Student: The target is an SRPBCC family protein from Skermania: MVEIHVVEVTDAPVEIAFDYVANYENFPKFMYGMSALKPTTPDNTRGLGATFEGGMQLGPVHLKSTVETIEYEENKVLAVDSIKGFDVDMKFKFTPVDEHHAEVDAYVTYRLPGGIAGKALGKTIEPFVKIAVKYSTHELKKQIAEQYEQRKAG

The starting minibinder is: SFDSLSKEEQKKVLDRRYDAAILLIAMAIDILKKAKLYREGLNDAYKAINELVSEFPELGSDIDANIKALKAELKAAIEGQAKL

Modelled complex:
């Protein structure tokens, strides 16, 4: 198991930062390589047990996953686990900094096959996973700030 | 735990982990191509794909197709960078 942890301080209150991540339609806007998420629990698209089919399109490669929200506390935490397809989990923790700023802690967890090849692969790809997570979390910060500016203007 | 699962459940868990490996290899290659920086990184990714495929029997038609496409993209990228 490998866990990648990245921290950003967003230029928005915690409520805005959390609301942005809690809206499944926003994931393709910031997650590196992600296709649109499709709810498979249409009566629950936000909160514990909300389930989505998602995919990644990376060059010629298209891979699918089904994710379920396994941890949900308004303005504090949202975690989604993969329950089908590629085994990658995501968690976001939110901490108020002040009236206009919130810290977002992003966690990405993945499991690779064991053995000599799996261990060598893990070492080779981990720097690229860190780059992708860091890029995605920075893009998330930008998207949250834009949403906050739009709400203030409107 | 993994060891407490049935052989059928263990296979399902492993299949999902192989999907994650293919995803992350594809992501690494995509980053390298966009950066246009690392011939050595592309060769390492190619070696990792070959080792993964050689250790495992047929993973399923979708996985095999993704591996074939990724190898073709990697070969083209390596040949393209050799001309720079």
């Amino acid at each position: 198991m490998v866990e990648i942890h990245v921290v950003e301080v967003t230029d928005a209150p915690v409520e805005i930062a959390f609301d942005y991540v809690a809206n499944y339609e926003n994931f393709p806007k910031f997650m590196y390589g992600m296709s649109a998420l499709k709810p498979t629990t249409p009566d629950n698209t936000r909160g514990l047990g909300a389930t989505f089919e998602g995919g990644m399109q990376l060059g010629p490669v298209h891979l699918k996953s089904t994710v379920e929200t396994i941890e949900y506390e308004e303005n504090k935490v949202l975690a989604v686990d993969s329950i089908k397809g590629f085994d990658v989990d995501m968690k976001f923790k939110f901490t108020p900094v002040d009236e206009h700023h919130a810290e977002v802690d992003a966690y990405v967890t993945y499991r690779l096959p064991g053995g000599i090849a799996g261990k060598a692969l893990g070492k080779t790809i981990e720097p690229f996973v860190k780059i992708a997570v860091k890029y995605s979390t920075h893009e998330l910060k930008k998207q949250i700030a834009e949403q906050y500016e739009q709400r203030k203007a409107g | 735990s993994f060891d407490s699962l049935s052989k059928e459940e263990q296979k399902k868990v492993l299949d999902r982990r192989y999907d994650a490996a293919i995803l992350l290899i594809a992501m690494a290659i995509d980053i390298l191509k966009k950066a246009k920086l690392y011939r050595e990184g592309l060769n390492d990714a190619y070696k990792a794909i070959n080792e993964l495929v050689s250790e495992f029997p047929e993973l399923g038609s979708d996985i095999d197709a993704n591996i074939k496409a990724l190898k073709a993209e990697l070969k083209a990228a390596i040949e393209g960078q050799a001309k720079l």

Tutor: Every structure and binding outcome here comes from prediction rather than measurement.

Student: The first round is R16M. In the binder's first helix, R16 forms a salt bridge and a backbone hydrogen bond with target D87, hydrogen-bonds to S82 and G85, and lies against I83 and K84. Would the mutation disrupt binding?

Tutor: Yes, predicted binding is weaker, and the binder has no reliable placement. Methionine is long but lacks arginine's charge and side-chain hydrogen-bond donors, which probably matter here. The starting sequence remains the working design.

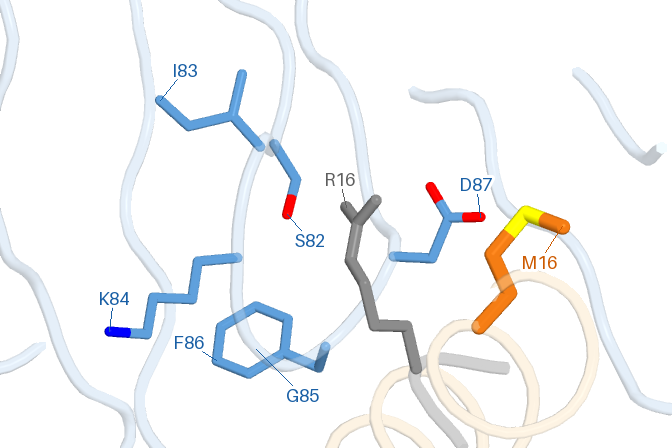
R16M is overlaid on the earlier pose, with the old side chain gray, the new one orange and target residues S82 through D87 blue. These views use one predicted model apiece and draw its polar contacts as dashes; only those that persist from model to model count as bonds in the text.

Student: Binder I31 nestles against target Y32, F128 and I131. Would you keep I31D or drop it?

Tutor: Drop it; modelled binding suffers. No dependable complex emerges, plausibly because burying a charge among aromatic and aliphatic side chains is costly.

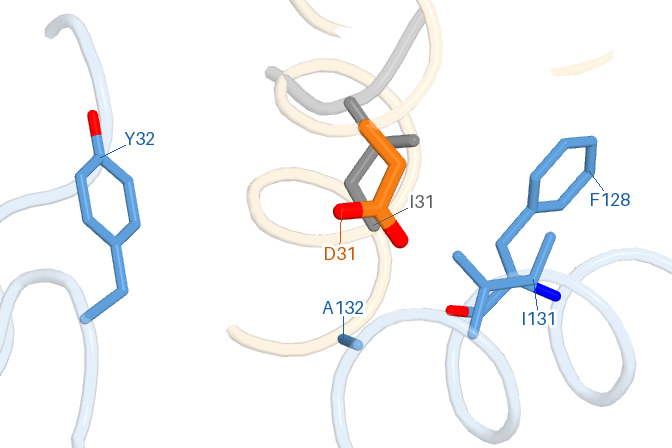
I31D is shown with target Y32, F128, I131 and A132.

Student: Binder D19 rests on target F86, while A48, in the second helix, grazes target L121. Does D19N/A48G favour binding or disfavour it?

Tutor: Neither, the prediction suggests, so the pair is set aside. N19 retains target F86 and hydrogen-bonds to the G85 backbone. Binder R17 gains a salt bridge to target D87, but R16 loses hydrogen bonds to target S82 and G85. These changes may cancel out.

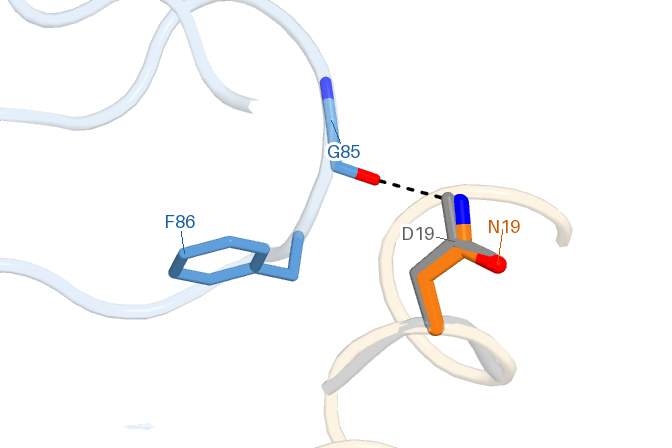
D19N appears beside target G85 and F86.

Student: R16L replaces the arginine that pairs with target D87. Is it correct to say this variant outperforms the working design?

Tutor: Incorrect; it is predicted to underperform, with its placement uncertain. Leucine, like methionine, cannot supply the salt bridge, so hydrophobic bulk seems a poor substitute.

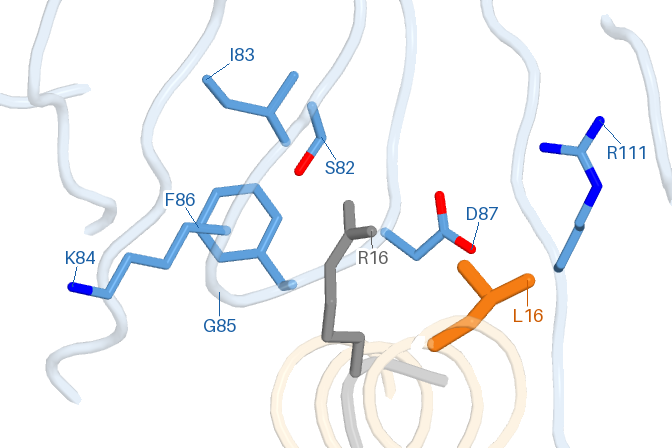
R16L is overlaid on the earlier pose near target S82 through D87 and R111.

Student: R16T puts a small polar residue at that same contact with target S82, G85 and D87. Does it bind more tightly than the working design?

Tutor: No; computed binding is weaker, again without a trustworthy pose. Threonine can hydrogen-bond, but it is uncharged and probably too short to span these partners.

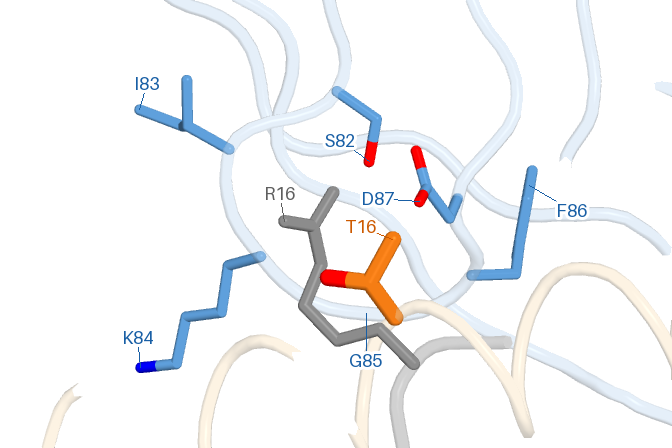
R16T is superimposed on the earlier pose beside target S82 through D87.

Student: Binder E51 only brushes target A117 and A120, and A69, in the fourth helix, contacts target P60. Would E51Y/A69D disrupt binding?

Tutor: Yes, binding is expected to weaken, and the arrangement is unresolved. Either the larger ring or the new charge beside a proline could be responsible; this round cannot separate them.

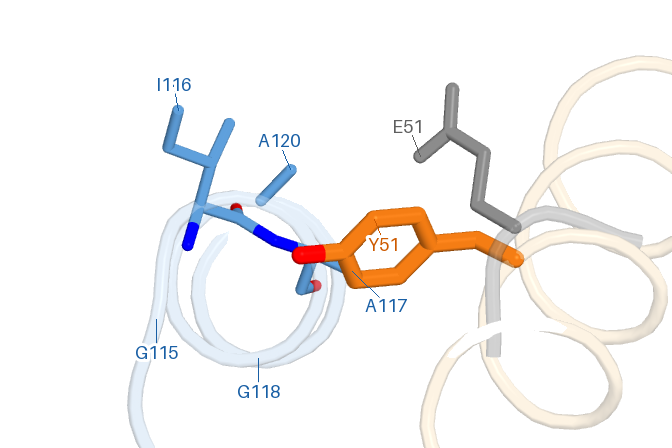
E51Y is overlaid on the earlier pose near target I116, A117 and A120.

Student: Binder R17 lies along target R111, L112 and P113, bringing two positive charges close together. Would you keep R17N or drop it?

Tutor: Either way; predicted binding hardly shifts, so R17 stays. The binder moves, with N17 touching target L112 and hydrogen-bonding to the P113 backbone. Other contacts form, but binder R16 loses its hold on target S82 and I83, perhaps offsetting any relief from repulsion.

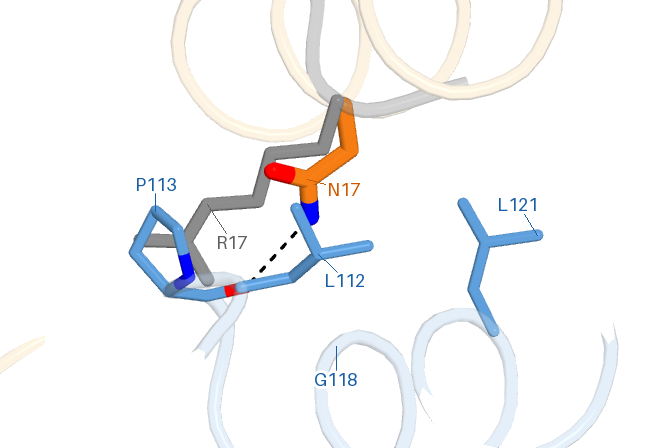
R17N is shown near target L112, P113 and L121, with the old binder laid onto the new pose.

Student: Binder K34 makes only glancing contact with target Y32. Does K34L favour binding or disfavour it?

Tutor: It strongly disfavours it in the prediction, leaving no convincing pose. That faint contact does not explain so large a loss, though lysine's charge or polarity may matter.

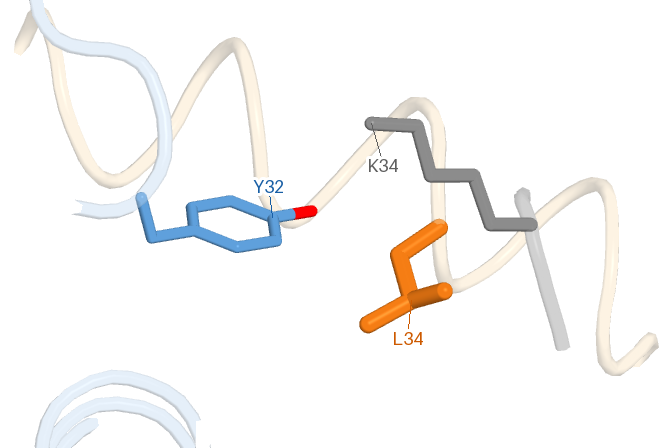
K34L is superimposed on the earlier pose beside target Y32.

Student: Binder A28 sits against target F128. Is it correct that A28S outperforms the working design?

Tutor: Incorrect; modelled performance is on par, and alanine stays. Serine still meets target F128, while binder M27 trades target V129 for L58. The similar size probably makes serine easy to accommodate.

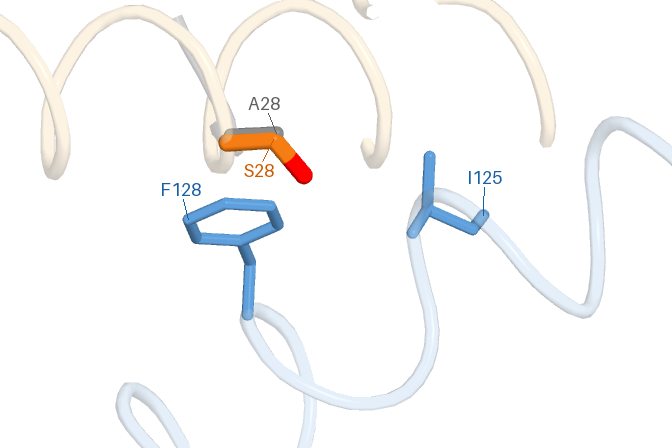
A28S appears with target I125 and F128.

Student: Binder A20 touches target D87. Does A20F bind more tightly than the working design?

Tutor: No, predicted binding is essentially unchanged, so it is not adopted. The ring reaches target F86, D87, V88 and Y110, while binder A26 loses target L58. There seems to be room here, but little reward for filling it.

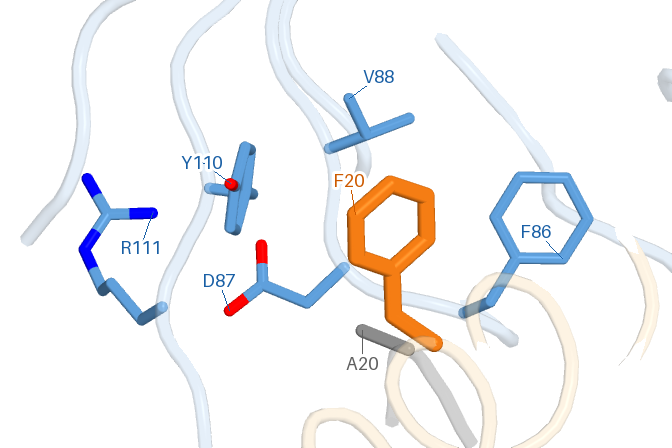
A20F is shown among target F86, D87, V88, Y110 and R111.

Student: R16K/K34W changes both the arginine paired with target D87 and the lysine skimming target Y32. Would it disrupt binding?

Tutor: Yes, severely, according to the prediction, and no reliable pose remains. Lysine preserves the charge at position 16 but lacks arginine's branched hydrogen-bonding group. Replacing K34 alone with leucine is also very costly, so either mutation could contribute.

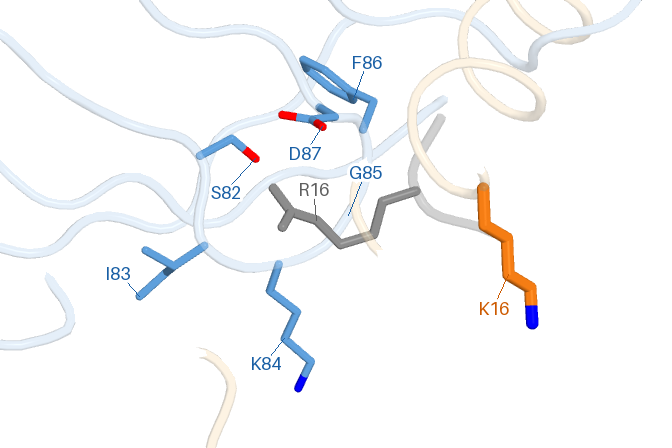
R16K is overlaid on the earlier pose alongside target S82 through D87.

Student: Binder R17 contacts target R111 through P113, and L24 fits against target Y110, I125 and V129. Would you keep R17F/L24Y or drop it?

Tutor: Drop it; computed binding suffers, and the new contacts are uncertain. Tyrosine may be too large or polar for leucine's hydrophobic site, but the effect of R17F is not isolated.

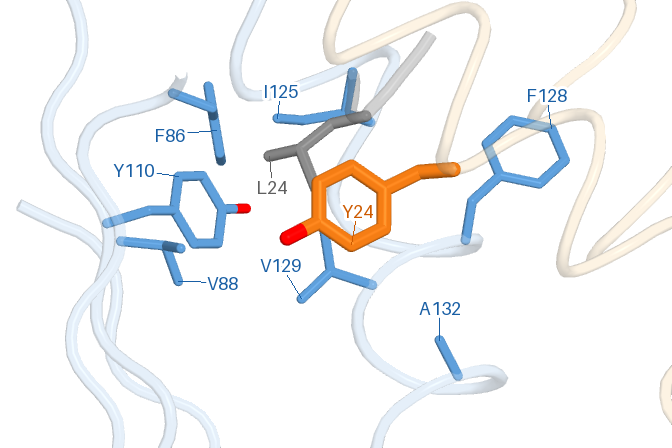
L24Y is shown among target residues including Y110, I125 and V129.

Student: A28M lengthens the small side chain facing target F128. Does it favour binding or disfavour it?

Tutor: It favours predicted binding and enters the working design. Methionine retains target F128 and reaches T124 and I125, although binder Y18 loses target P113. Broader packing along the target helix probably explains the gain.

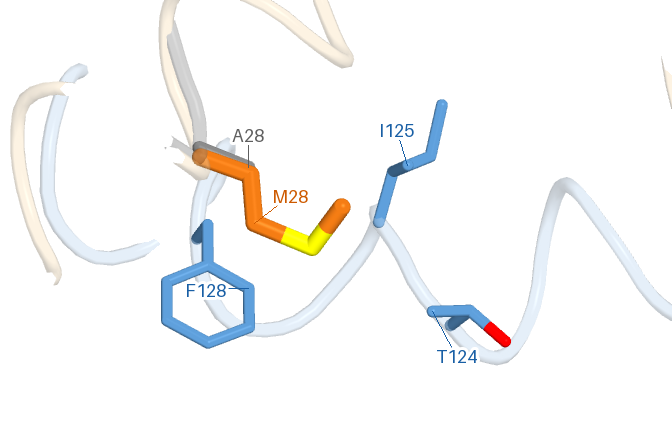
A28M appears against target T124, I125 and F128.

Student: Binder L14 scarcely reaches target P113. Is it correct that L14Y outperforms the working design?

Tutor: Incorrect; it is predicted to underperform badly, with no well-defined placement. The marginal contact of the leucine offers no clear explanation.

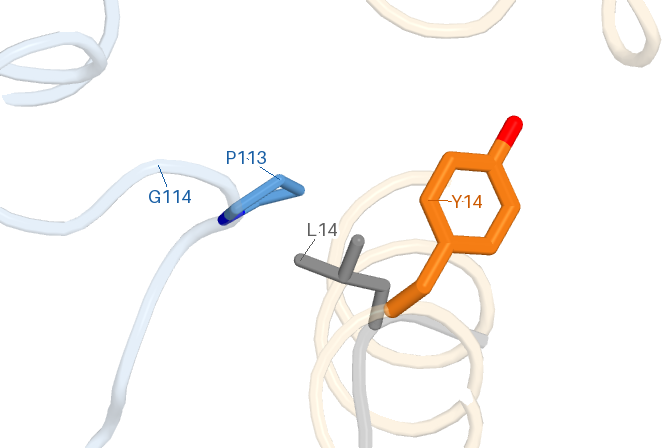
L14Y is superimposed on the earlier pose near target P113 and G114.

Student: Binder A48 lightly touches target L121 and T124, while F56, in a loop, rests on target P113 and G114. Does A48P/F56Y bind more tightly than the working design?

Tutor: Yes, far more tightly in the prediction, and both mutations are carried forward. P48 now grazes target Y135, and Y56 lies against target P127 and I131. Binder I49 gains target Y135, and L52 moves from target L121 to I131, while binder A69 and L70 leave target P60 and V61. This suggests that the second helix relocates onto another hydrophobic patch. Proline restricts the backbone and tyrosine adds a hydroxyl, but neither can be credited alone.

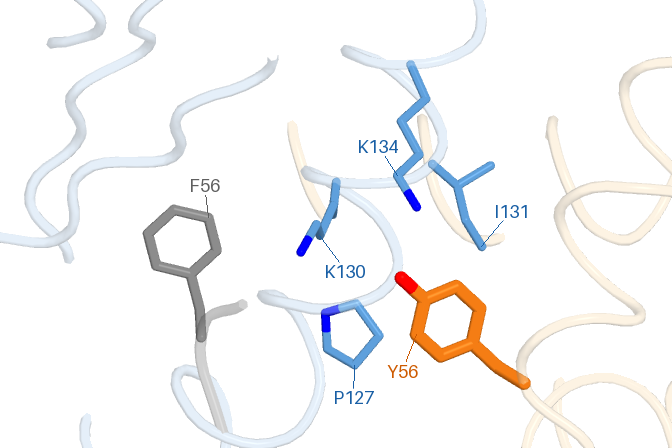
F56Y is shown near target P127, K130, I131 and K134, with the old binder laid onto the new pose.

Student: Binder D19 contacts target F86, and L74 just brushes target V61. Would D19N/L74H disrupt binding?

Tutor: Yes, modelled binding falls sharply, without a credible pose. D19N is tolerated alongside A48G, which casts suspicion on L74H, but the working design has since changed, so the cause is unsettled.

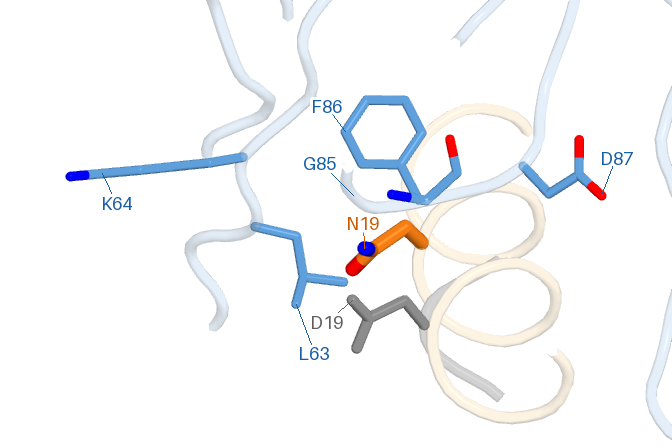
D19N is overlaid on the earlier pose near target L63, G85 and F86.

Student: Binder M27 is surrounded by target Y32, L58, V129 and A132. Would you keep M27E or drop it?

Tutor: Drop it; predicted binding suffers greatly, and the binder cannot be placed with confidence. As with I31D, the likely problem is stripping water from a carboxylate in a largely nonpolar site.

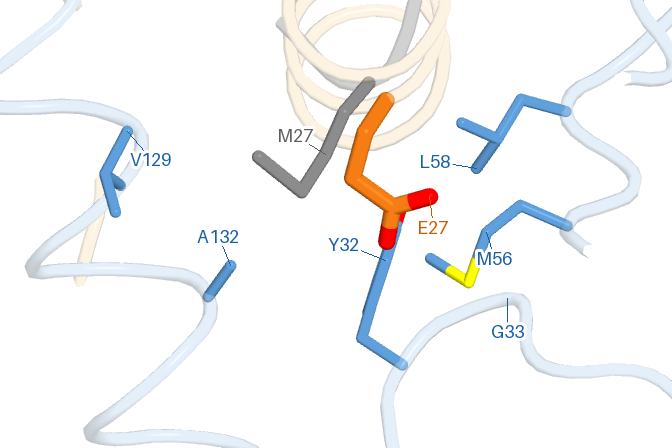
M27E is superimposed on the earlier pose among target Y32, L58, V129 and A132.

Student: Binder M28 spans target T124, I125 and F128. Does M28S favour binding or disfavour it?

Tutor: It favours computed binding and joins the working design. Serine retains only target F128, but binder D30, I31 and P48 gain packing against target Y32, A132 and Y135, respectively. In the starting design serine merely matches alanine while methionine helps, so the preference seems to depend on context. After A48P/F56Y, a smaller residue may let its neighbours settle closer.

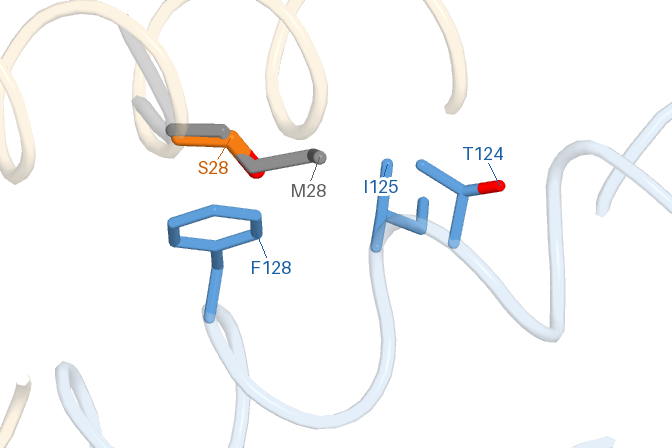
M28S appears beside target T124, I125 and F128.

Student: Binder L24 still meets target Y110, I125 and V129. Is it correct that L24M outperforms the working design?

Tutor: Incorrect; predicted performance is on par, so leucine stays. Methionine touches the same residues, probably because it is similarly sized and also hydrophobic.

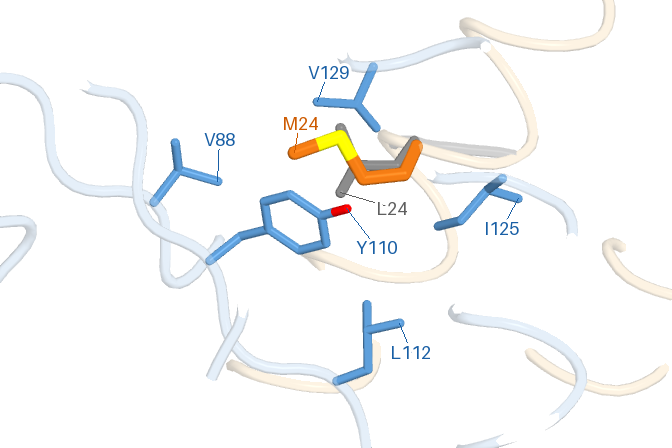
L24M is shown with target V88, Y110, L112, I125 and V129.

Student: Which design comes out best overall?

Tutor: The one carrying A28S/A48P/F56Y relative to the start. It has a confidently modelled interface and far better predicted binding. Its sequence is: SFDSLSKEEQKKVLDRRYDAAILLIAMSIDILKKAKLYREGLNDAYKPINELVSEYPELGSDIDANIKALKAELKAAIEGQAKL

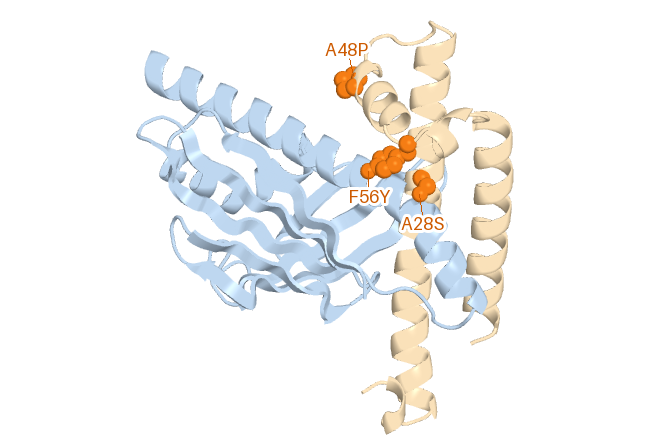
The final complex shows the target in pale blue and the binder in pale orange, with side chains that differ from the start as orange spheres.

Student: What does this target want from a binder?

Tutor: The predictions favour a first helix with a polar anchor and a hydrophobic face. Binder R16 supplies the anchor at target S82, G85 and D87, and every variant replacing it fares worse. Binder L23, L24, M27 and I31 supply nonpolar side chains for the surface around target L58, Y110, F128 and V129, while binder D30 and K34 hydrogen-bond to target Y32.

They also favour P48 and Y56 together, with a small serine at binder position 28. In that arrangement, binder P48, I49, L52 and Y56 cover the patch around target I131 and Y135, and binder E55 forms a salt bridge with target K134.

The predictions argue against acidic residues at binder positions 27 and 31, and against L14Y and K34L, however peripheral those sites first look. Extra contact alone, as with A20F, need not improve predicted binding.